Interviewer: How does a nanobody grip an oily patch that is bordered by charged side chains and an exposed stretch of backbone? That is the problem at this site on a bacterial antibiotic biosynthesis monooxygenase.

The target sequence is: MIVEYIRYSIPEDGRDAFVDAYERAARALAASQHCLTYELSSCDEDPSQYVLRIEWDSSKGHLEGFRRSEHFRAFLPHIQPYVKAIAEMRHYTPTRVAGAGGGHASG

The starting nanobody is: EVQLVESGGGLVQPGRSLTLSCAASGSTLDDYRVGWYRQAPGKQRELVAAILGGATIYADSVKGRFTISRDNAKNSIYLQMNSLRPEDTALYYCARGDPFSFEMDYWGQGTQVTVSS

Predicted complex (target, then binder):
Amino acid sequence: MIVEYIRYSIPEDGRDAFVDAYERAARALAASQHCLTYELSSCDEDPSQYVLRIEWDSSKGHLEGFRRSEHFRAFLPHIQPYVKAIAEMRHYTPTRVAGAGGGHASG
Amino acid sequence: EVQLVESGGGLVQPGRSLTLSCAASGSTLDDYRVGWYRQAPGKQRELVAAILGGATIYADSVKGRFTISRDNAKNSIYLQMNSLRPEDTALYYCARGDPFSFEMDYWGQGTQVTVSS
Repeated sequence: MIVEYIRYSIPEDGRDAFVDAYERAARALAASQHCLTYELSSCDEDPSQYVLRIEWDSSKGHLEGFRRSEHFRAFLPHIQPYVKAIAEMRHYTPTRVAGAGGGHASG
Repeated sequence: EVQLVESGGGLVQPGRSLTLSCAASGSTLDDYRVGWYRQAPGKQRELVAAILGGATIYADSVKGRFTISRDNAKNSIYLQMNSLRPEDTALYYCARGDPFSFEMDYWGQGTQVTVSS
């Protein structure tokens, strides 16, 4: 599994449109068999900042599966206008430190 | 067709600076991941620096010495190389790929940088 984080810096006038664009693009992520989860979050301390977190089944599933698929071709047009707003993009391999907190375990 | 043309290579003494340029035609660079790679004789091609939007990444060996930049009006990227060392000697390539991929789709022909006394 690979976790991708993309941070965007979005001017105030464009924030609603940005979230709407990602909602449309997320349909392509949801359709991909290689995308396990996705989440777009806004930063409470700085409302201009957004982080997209995507879990991919593997680097191969991301690069060879999704990137070369019709789902990517459906995804990209919605997000292309915001590529200029990318402030950071990183890929992470989970360590052994992961789990559910007490809030999930209470049955 | 997208074409990438590097320039600015040459022979320089250790400690000096060079600026590499890469001009693109056939498409804009500003919506893509673009970067500089290098290949020394007998070694594999390695990433030097890349830029996507405002995000930059550098190889550890060049951090603090090299700076990637982009001029969208000229459809070009640059690599400012300061404090050059003999180990920076390589053929330097400009490359472009889709914004959300590790792979580069288009490569320039390369410009040689030689750092020697």

Designer: The structures and binding outcomes we discuss are computed, not measured, and may be mistaken. In the starting model, the binder's CDR3 meets the hydrophobic patch, CDR2 pairs with the backbone of target I86, and CDR1 lies beside target Q80 and K84.

Interviewer: What do G53→V and A55→G in CDR2 do, together with D98→K in CDR3?

Designer: Binder G53 grazes target V83, K84 and I86, A55 hydrogen-bonds to target I86, and D98 brushes target R67. The modelled interface deteriorates sharply against the start, leaving no reliable placement. Valine may crowd the loop and lysine may repel the arginine, but their effects cannot be separated.

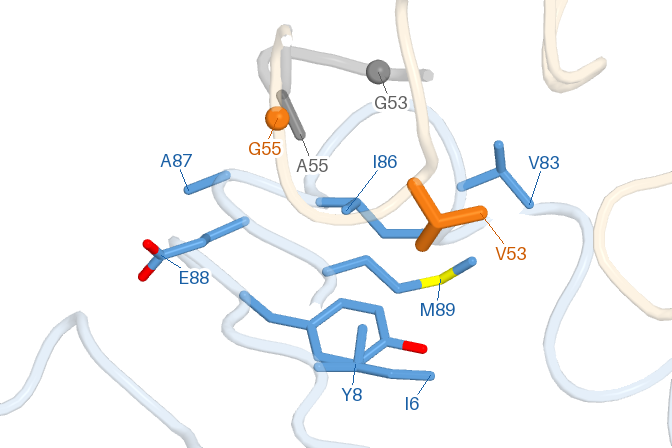
A55→G and G53→V are overlaid on the earlier pose near target V83, I86 and E88, with old side chains gray, new ones orange and target residues blue. The close-ups each come from a single predicted structure, whose polar contacts are dashed; the description keeps to bonds found in a majority of the models.

Interviewer: And D98→L alone?

Designer: The aspartate has only that marginal contact with target R67. Replacing it is predicted to improve binding, and this becomes the current lead. Leucine rests against target L76, while binder P99 gains contacts with target L76 and Q80. A nonpolar side chain probably suits this helix face better.

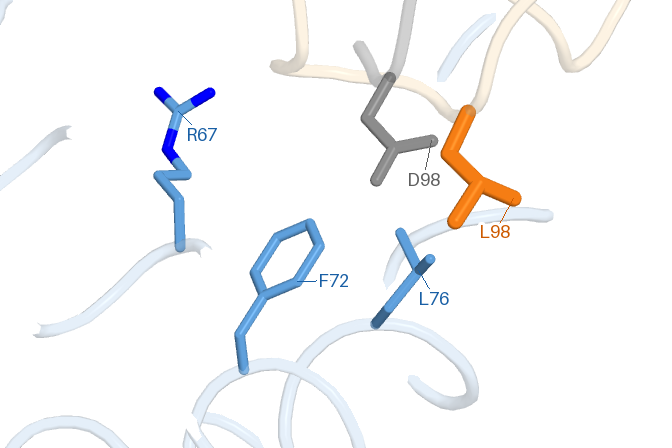
D98→L is shown with target R67, F72 and L76.

Interviewer: What about F100→D with E103→L in CDR3?

Designer: Binder F100 nestles among target I6, F72, F75, L76, I79, V83, I86 and M89, and E103 forms a salt bridge with target R68. Computed binding goes down steeply, and the pose becomes uncertain. The pair likely puts charge in an oily pocket while sacrificing an ionic contact.

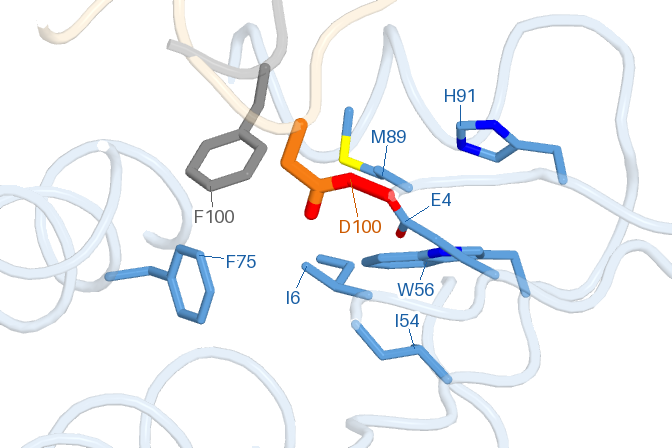
F100→D appears with target I6, F75 and M89.

Interviewer: How does G53→Y fare?

Designer: The glycine skims target V83, K84 and I86. Tyrosine is far inferior by the score, with no dependable pose. Since this substitution stands alone, it suggests that the loop needs glycine's small size or backbone freedom.

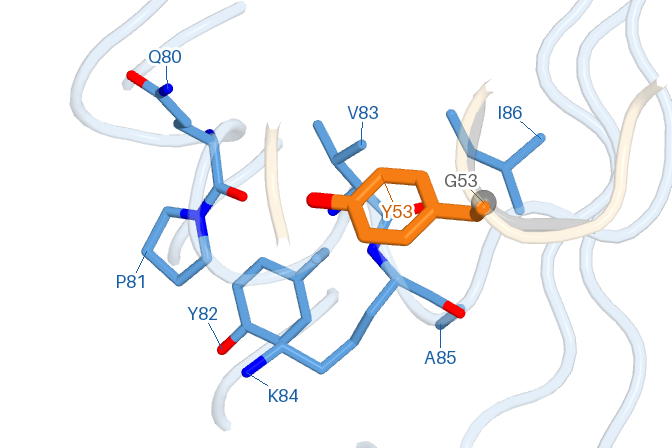
G53→Y is overlaid on the earlier pose beside target V83, K84 and I86.

Interviewer: And D31→F in CDR1?

Designer: The aspartate lies against target Q80 and hydrogen-bonds to it through the backbone. Phenylalanine is predicted to destabilize the complex greatly. No clear arrangement emerges, so a poor fit for the rigid ring is only a guess.

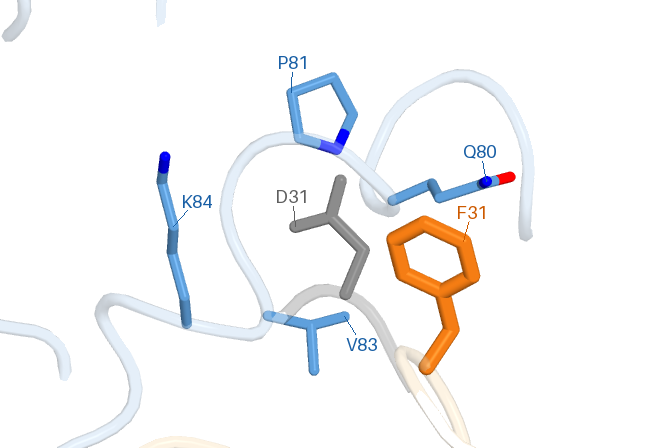
D31→F is drawn with target Q80, P81 and K84.

Interviewer: What about D31→L with G54→A?

Designer: Binder D31 holds target Q80, while G54 in CDR2 pairs with the backbone of target I86. The modelled interface improves, and both substitutions join the current lead. Both hydrogen bonds persist, and leucine touches target Q80, P81 and K84. That broader contact may help, as may alanine stiffening the loop.

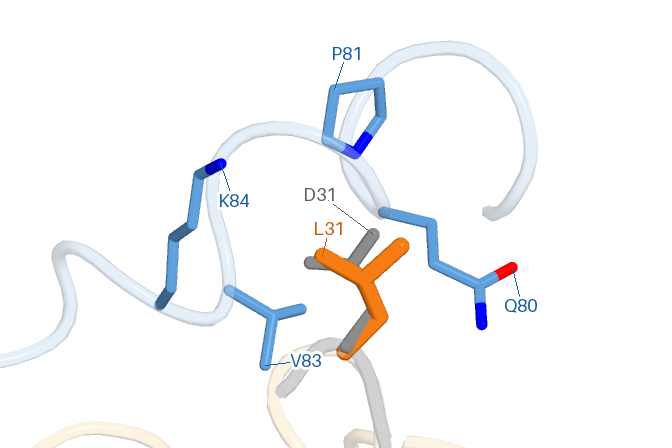
D31→L is shown beside target Q80, P81 and K84.

Interviewer: What comes of A54→D with F102→H?

Designer: Binder A54 bonds to the backbone of target I86, and F102 in CDR3 leans on target L63. The pair is predicted to impair binding severely, with no settled pose. Aspartate may be costly to desolvate beside the paired backbones, though histidine could contribute.

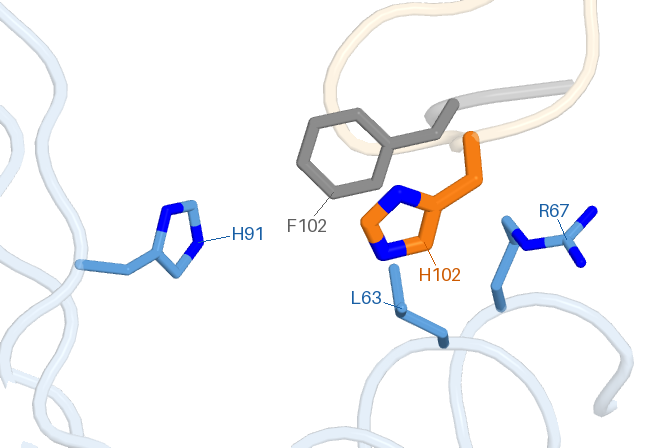
F102→H is superimposed on the earlier pose near target L63, R67 and H91.

Interviewer: And D30→R in CDR1 with G53→E?

Designer: Both old residues sit at the fringe of target V83 and K84. Computed binding falls a long way, and placement is unreliable. Losing the glycine is a likely cause, and arginine might also repel target K84.

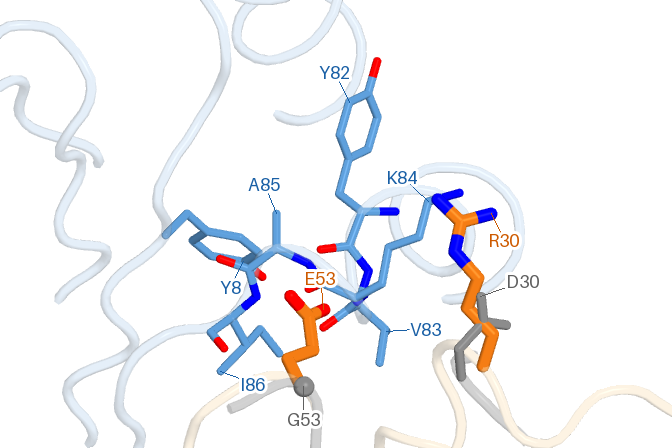
G53→E and D30→R are laid onto the earlier pose near target V83, K84 and I86.

Interviewer: How about one in each loop: Y32→G, T56→N and F102→E?

Designer: Binder Y32 grazes target Q80 and V83, T56 has a backbone hydrogen bond with target R90, and F102 meets target L63. The modelled interface deteriorates badly, leaving no trustworthy contacts. Removing tyrosine may loosen CDR1, but no substitution is isolated.

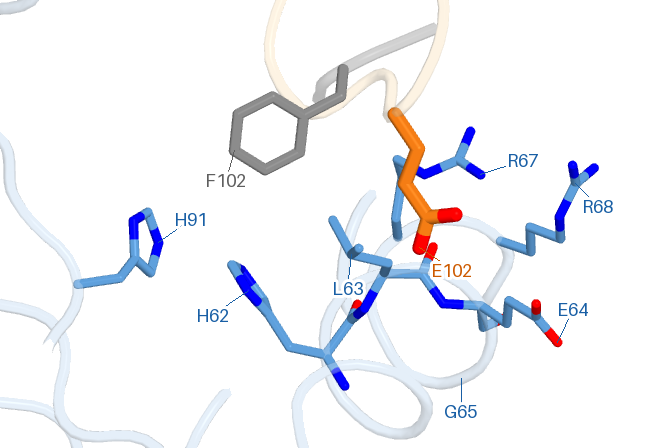
F102→E is overlaid on the earlier pose near target L63, E64 and R67.

Interviewer: What about T28→D, D30→S and F102→D?

Designer: In CDR1, T28 has no lasting contact and D30 brushes target V83 and K84. Binder F102 rests on target L63. This design is superior by the score and becomes the current lead. Binder D28 stays free of the target, S30 remains peripheral, and D102 only skims target L63 and R67. These contacts do not explain the gain, though attraction to the nearby arginine is possible.

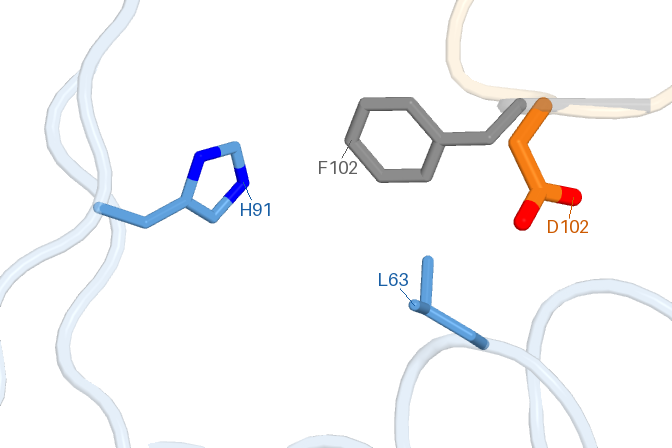
F102→D appears with target L63 and H91.

Interviewer: And S30→E with L52→E?

Designer: Binder S30 is marginal, whereas L52 in CDR2 covers target V83, I86 and M89. The design is predicted to destabilize the complex severely and has no convincing pose. A carboxylate probably suits that nonpolar surface poorly.

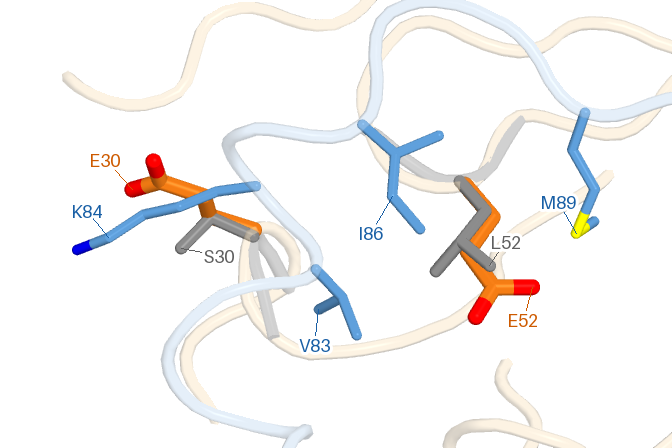
L52→E and S30→E are placed on the earlier pose near target V83, K84, I86 and M89.

Interviewer: What happens with L52→V, A54→F and F100→N?

Designer: Binder L52 and F100 share target V83, I86 and M89, and A54 touches target A87 beside its backbone bond. Computed binding drops heavily, and the geometry is unresolved. Two hydrophobic contacts plausibly shrink while the new ring crowds the strand.

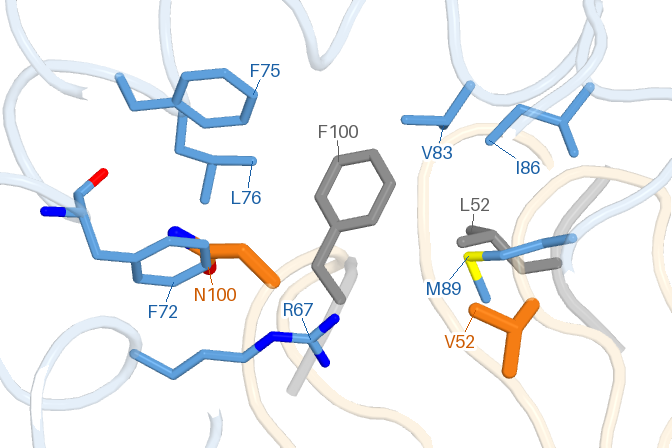
F100→N and L52→V are overlaid on the earlier pose among target F72, F75, V83 and M89.

Interviewer: And A55→W, L98→W and P99→L?

Designer: Binder A55 meets target E88 and M89, L98 meets target L76, and P99 spans target L76, Q80 and V83. The result is far inferior by the score, without a credible pose. Larger residues may not fit, and losing proline may relax CDR3.

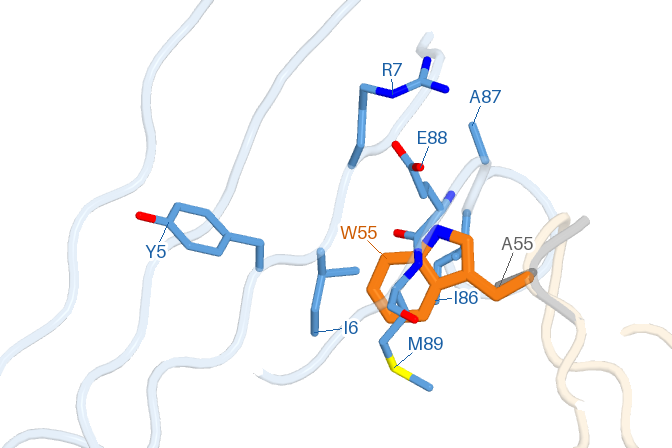
A55→W is superimposed on the earlier pose by target A87, E88 and M89.

Interviewer: What if S30→D and L98→D restore two starting residues?

Designer: Serine lightly contacts target V83 and K84, and leucine covers target L76. The modelled interface deteriorates greatly, with no firm placement. Losing the leucine contact probably matters, but the starting design has both aspartates, so the size of the drop is unexplained.

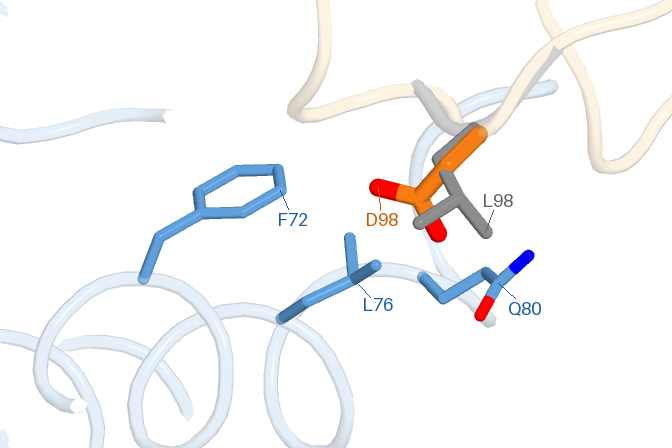
L98→D is laid onto the earlier pose near target F72, L76 and Q80.

Interviewer: How do L98→Y, F100→D and E103→T fare?

Designer: The old residues respectively touch target L76, fill the pocket and pair with target R68. This combination is predicted to impair binding greatly. Tyrosine reaches target R67 and L76, but the salt bridge disappears. Binder D100 hydrogen-bonds to target H62 and H91, close to the like charge of target E4. Binder A54, A55 and P99 lose contacts too. The new polar bonds seemingly cannot repay the lost hydrophobic burial.

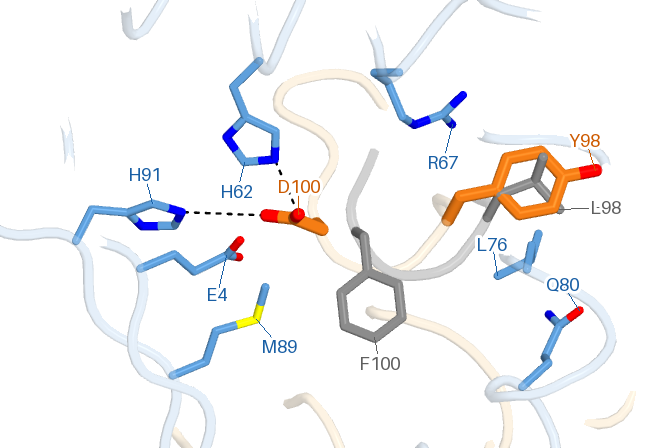
F100→D and L98→Y are shown with target E4, H62, R67, L76 and H91.

Interviewer: And R33→T in CDR1?

Designer: The arginine makes no persistent target contact. Computed binding is essentially unchanged, so the current lead keeps R33. Threonine makes none either, which probably explains the indifference.

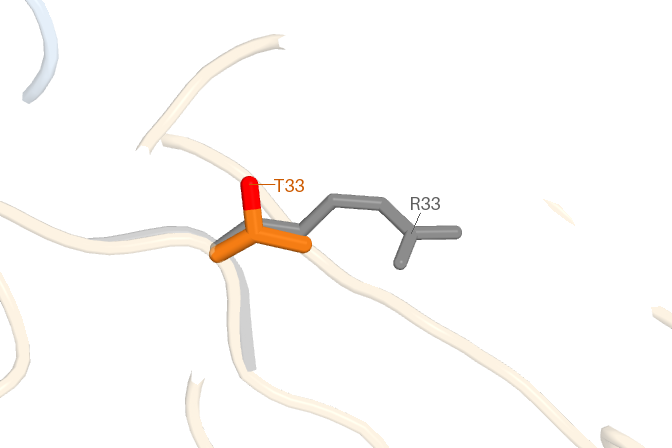
R33→T is shown with no target residue near enough to draw.

Interviewer: What about S30→N, L31→I and A54→D?

Designer: Binder S30 skims target V83 and K84, while L31 and A54 make backbone bonds to target Q80 and I86. These substitutions are predicted to destabilize the complex markedly, leaving its arrangement uncertain. Aspartate at binder position 54 is again a suspect, though it is not tested alone.

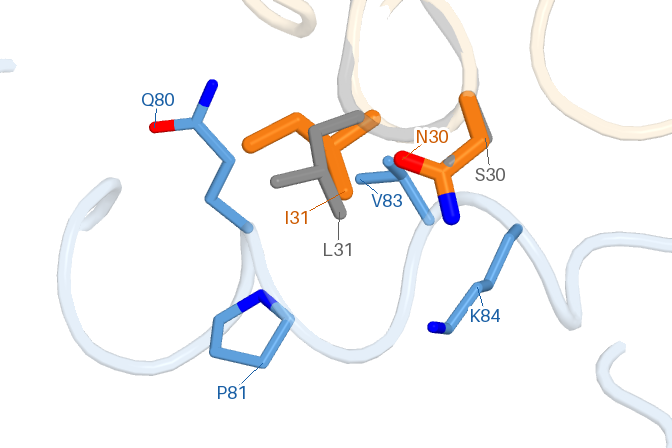
L31→I and S30→N are overlaid on the earlier pose near target Q80, P81 and K84.

Interviewer: And Y32→Q, G53→L and D102→L?

Designer: All three contact lightly: Y32 at target Q80 and V83, G53 around target K84, and D102 at target L63 and R67. Computed binding goes down sharply, with no reliable pose. This fits a need for glycine at binder position 53, without clearing the other substitutions.

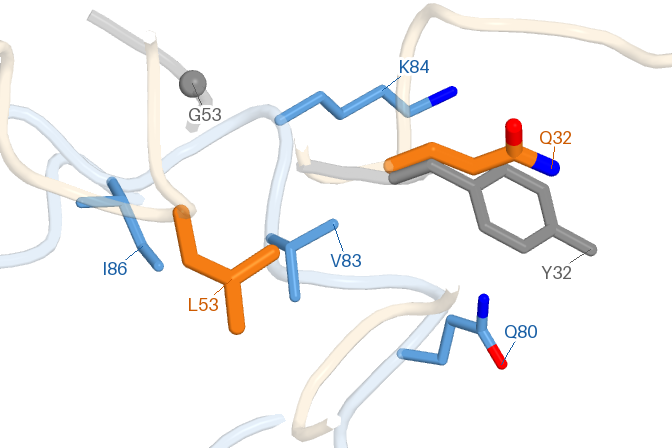
G53→L and Y32→Q are placed on the earlier pose beside target Q80, V83, K84 and I86.

Interviewer: What do A54→W, A55→L and F100→E do?

Designer: The alanines lie along target A87, E88 and M89, and phenylalanine occupies the pocket. The design is much inferior by the score and cannot be placed with confidence. Crowding at the strand and buried charge are both plausible causes.

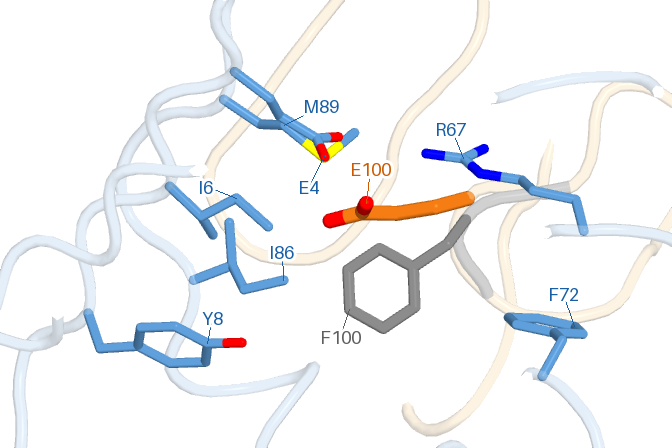
F100→E is superimposed on the earlier pose among target I6, F72, I86 and M89.

Interviewer: Which design is best overall?

Designer: The one carrying T28→D, D30→S, D31→L, G54→A, D98→L and F102→D. Its predicted binding is far better than the start's, and its interface is modelled with confidence.

Its sequence is: EVQLVESGGGLVQPGRSLTLSCAASGSDLSLYRVGWYRQAPGKQRELVAAILGAATIYADSVKGRFTISRDNAKNSIYLQMNSLRPEDTALYYCARGLPFSDEMDYWGQGTQVTVSS

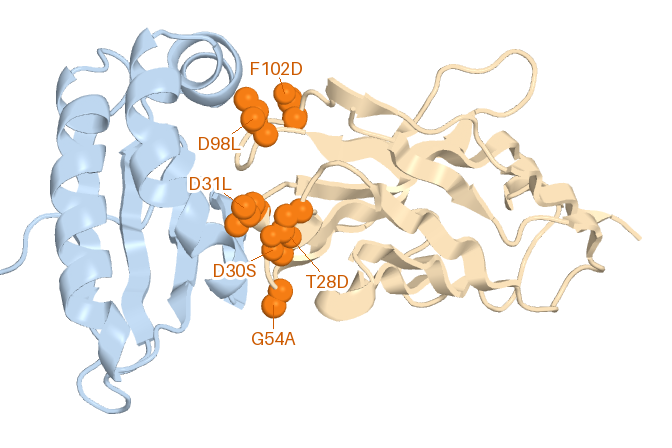
The whole final complex shows the target in pale blue and the binder in pale orange, with side chains that differ from the start as orange spheres.

Interviewer: So what does this target want from a binder?

Designer: The predictions favor a hydrophobic core, with binder F100 in the pocket, L52 over target V83, I86 and M89, and L98 and P99 against target L76. Along the target's strand they favor small residues: binder G53, A54 and A55, with A54 bonding to the backbone of target I86. At the rim, the best design keeps binder L31 bonded to target Q80 and binder E103 paired with target R68.

They disfavor tyrosine at binder position 53 and phenylalanine at 31, each tested alone. Combined substitutions also argue, less directly, against other replacements for G53, charge at 52, 54, 98 or 100, and bulky residues at 54 and 55. Charge appears best kept at the edge of the oily patch.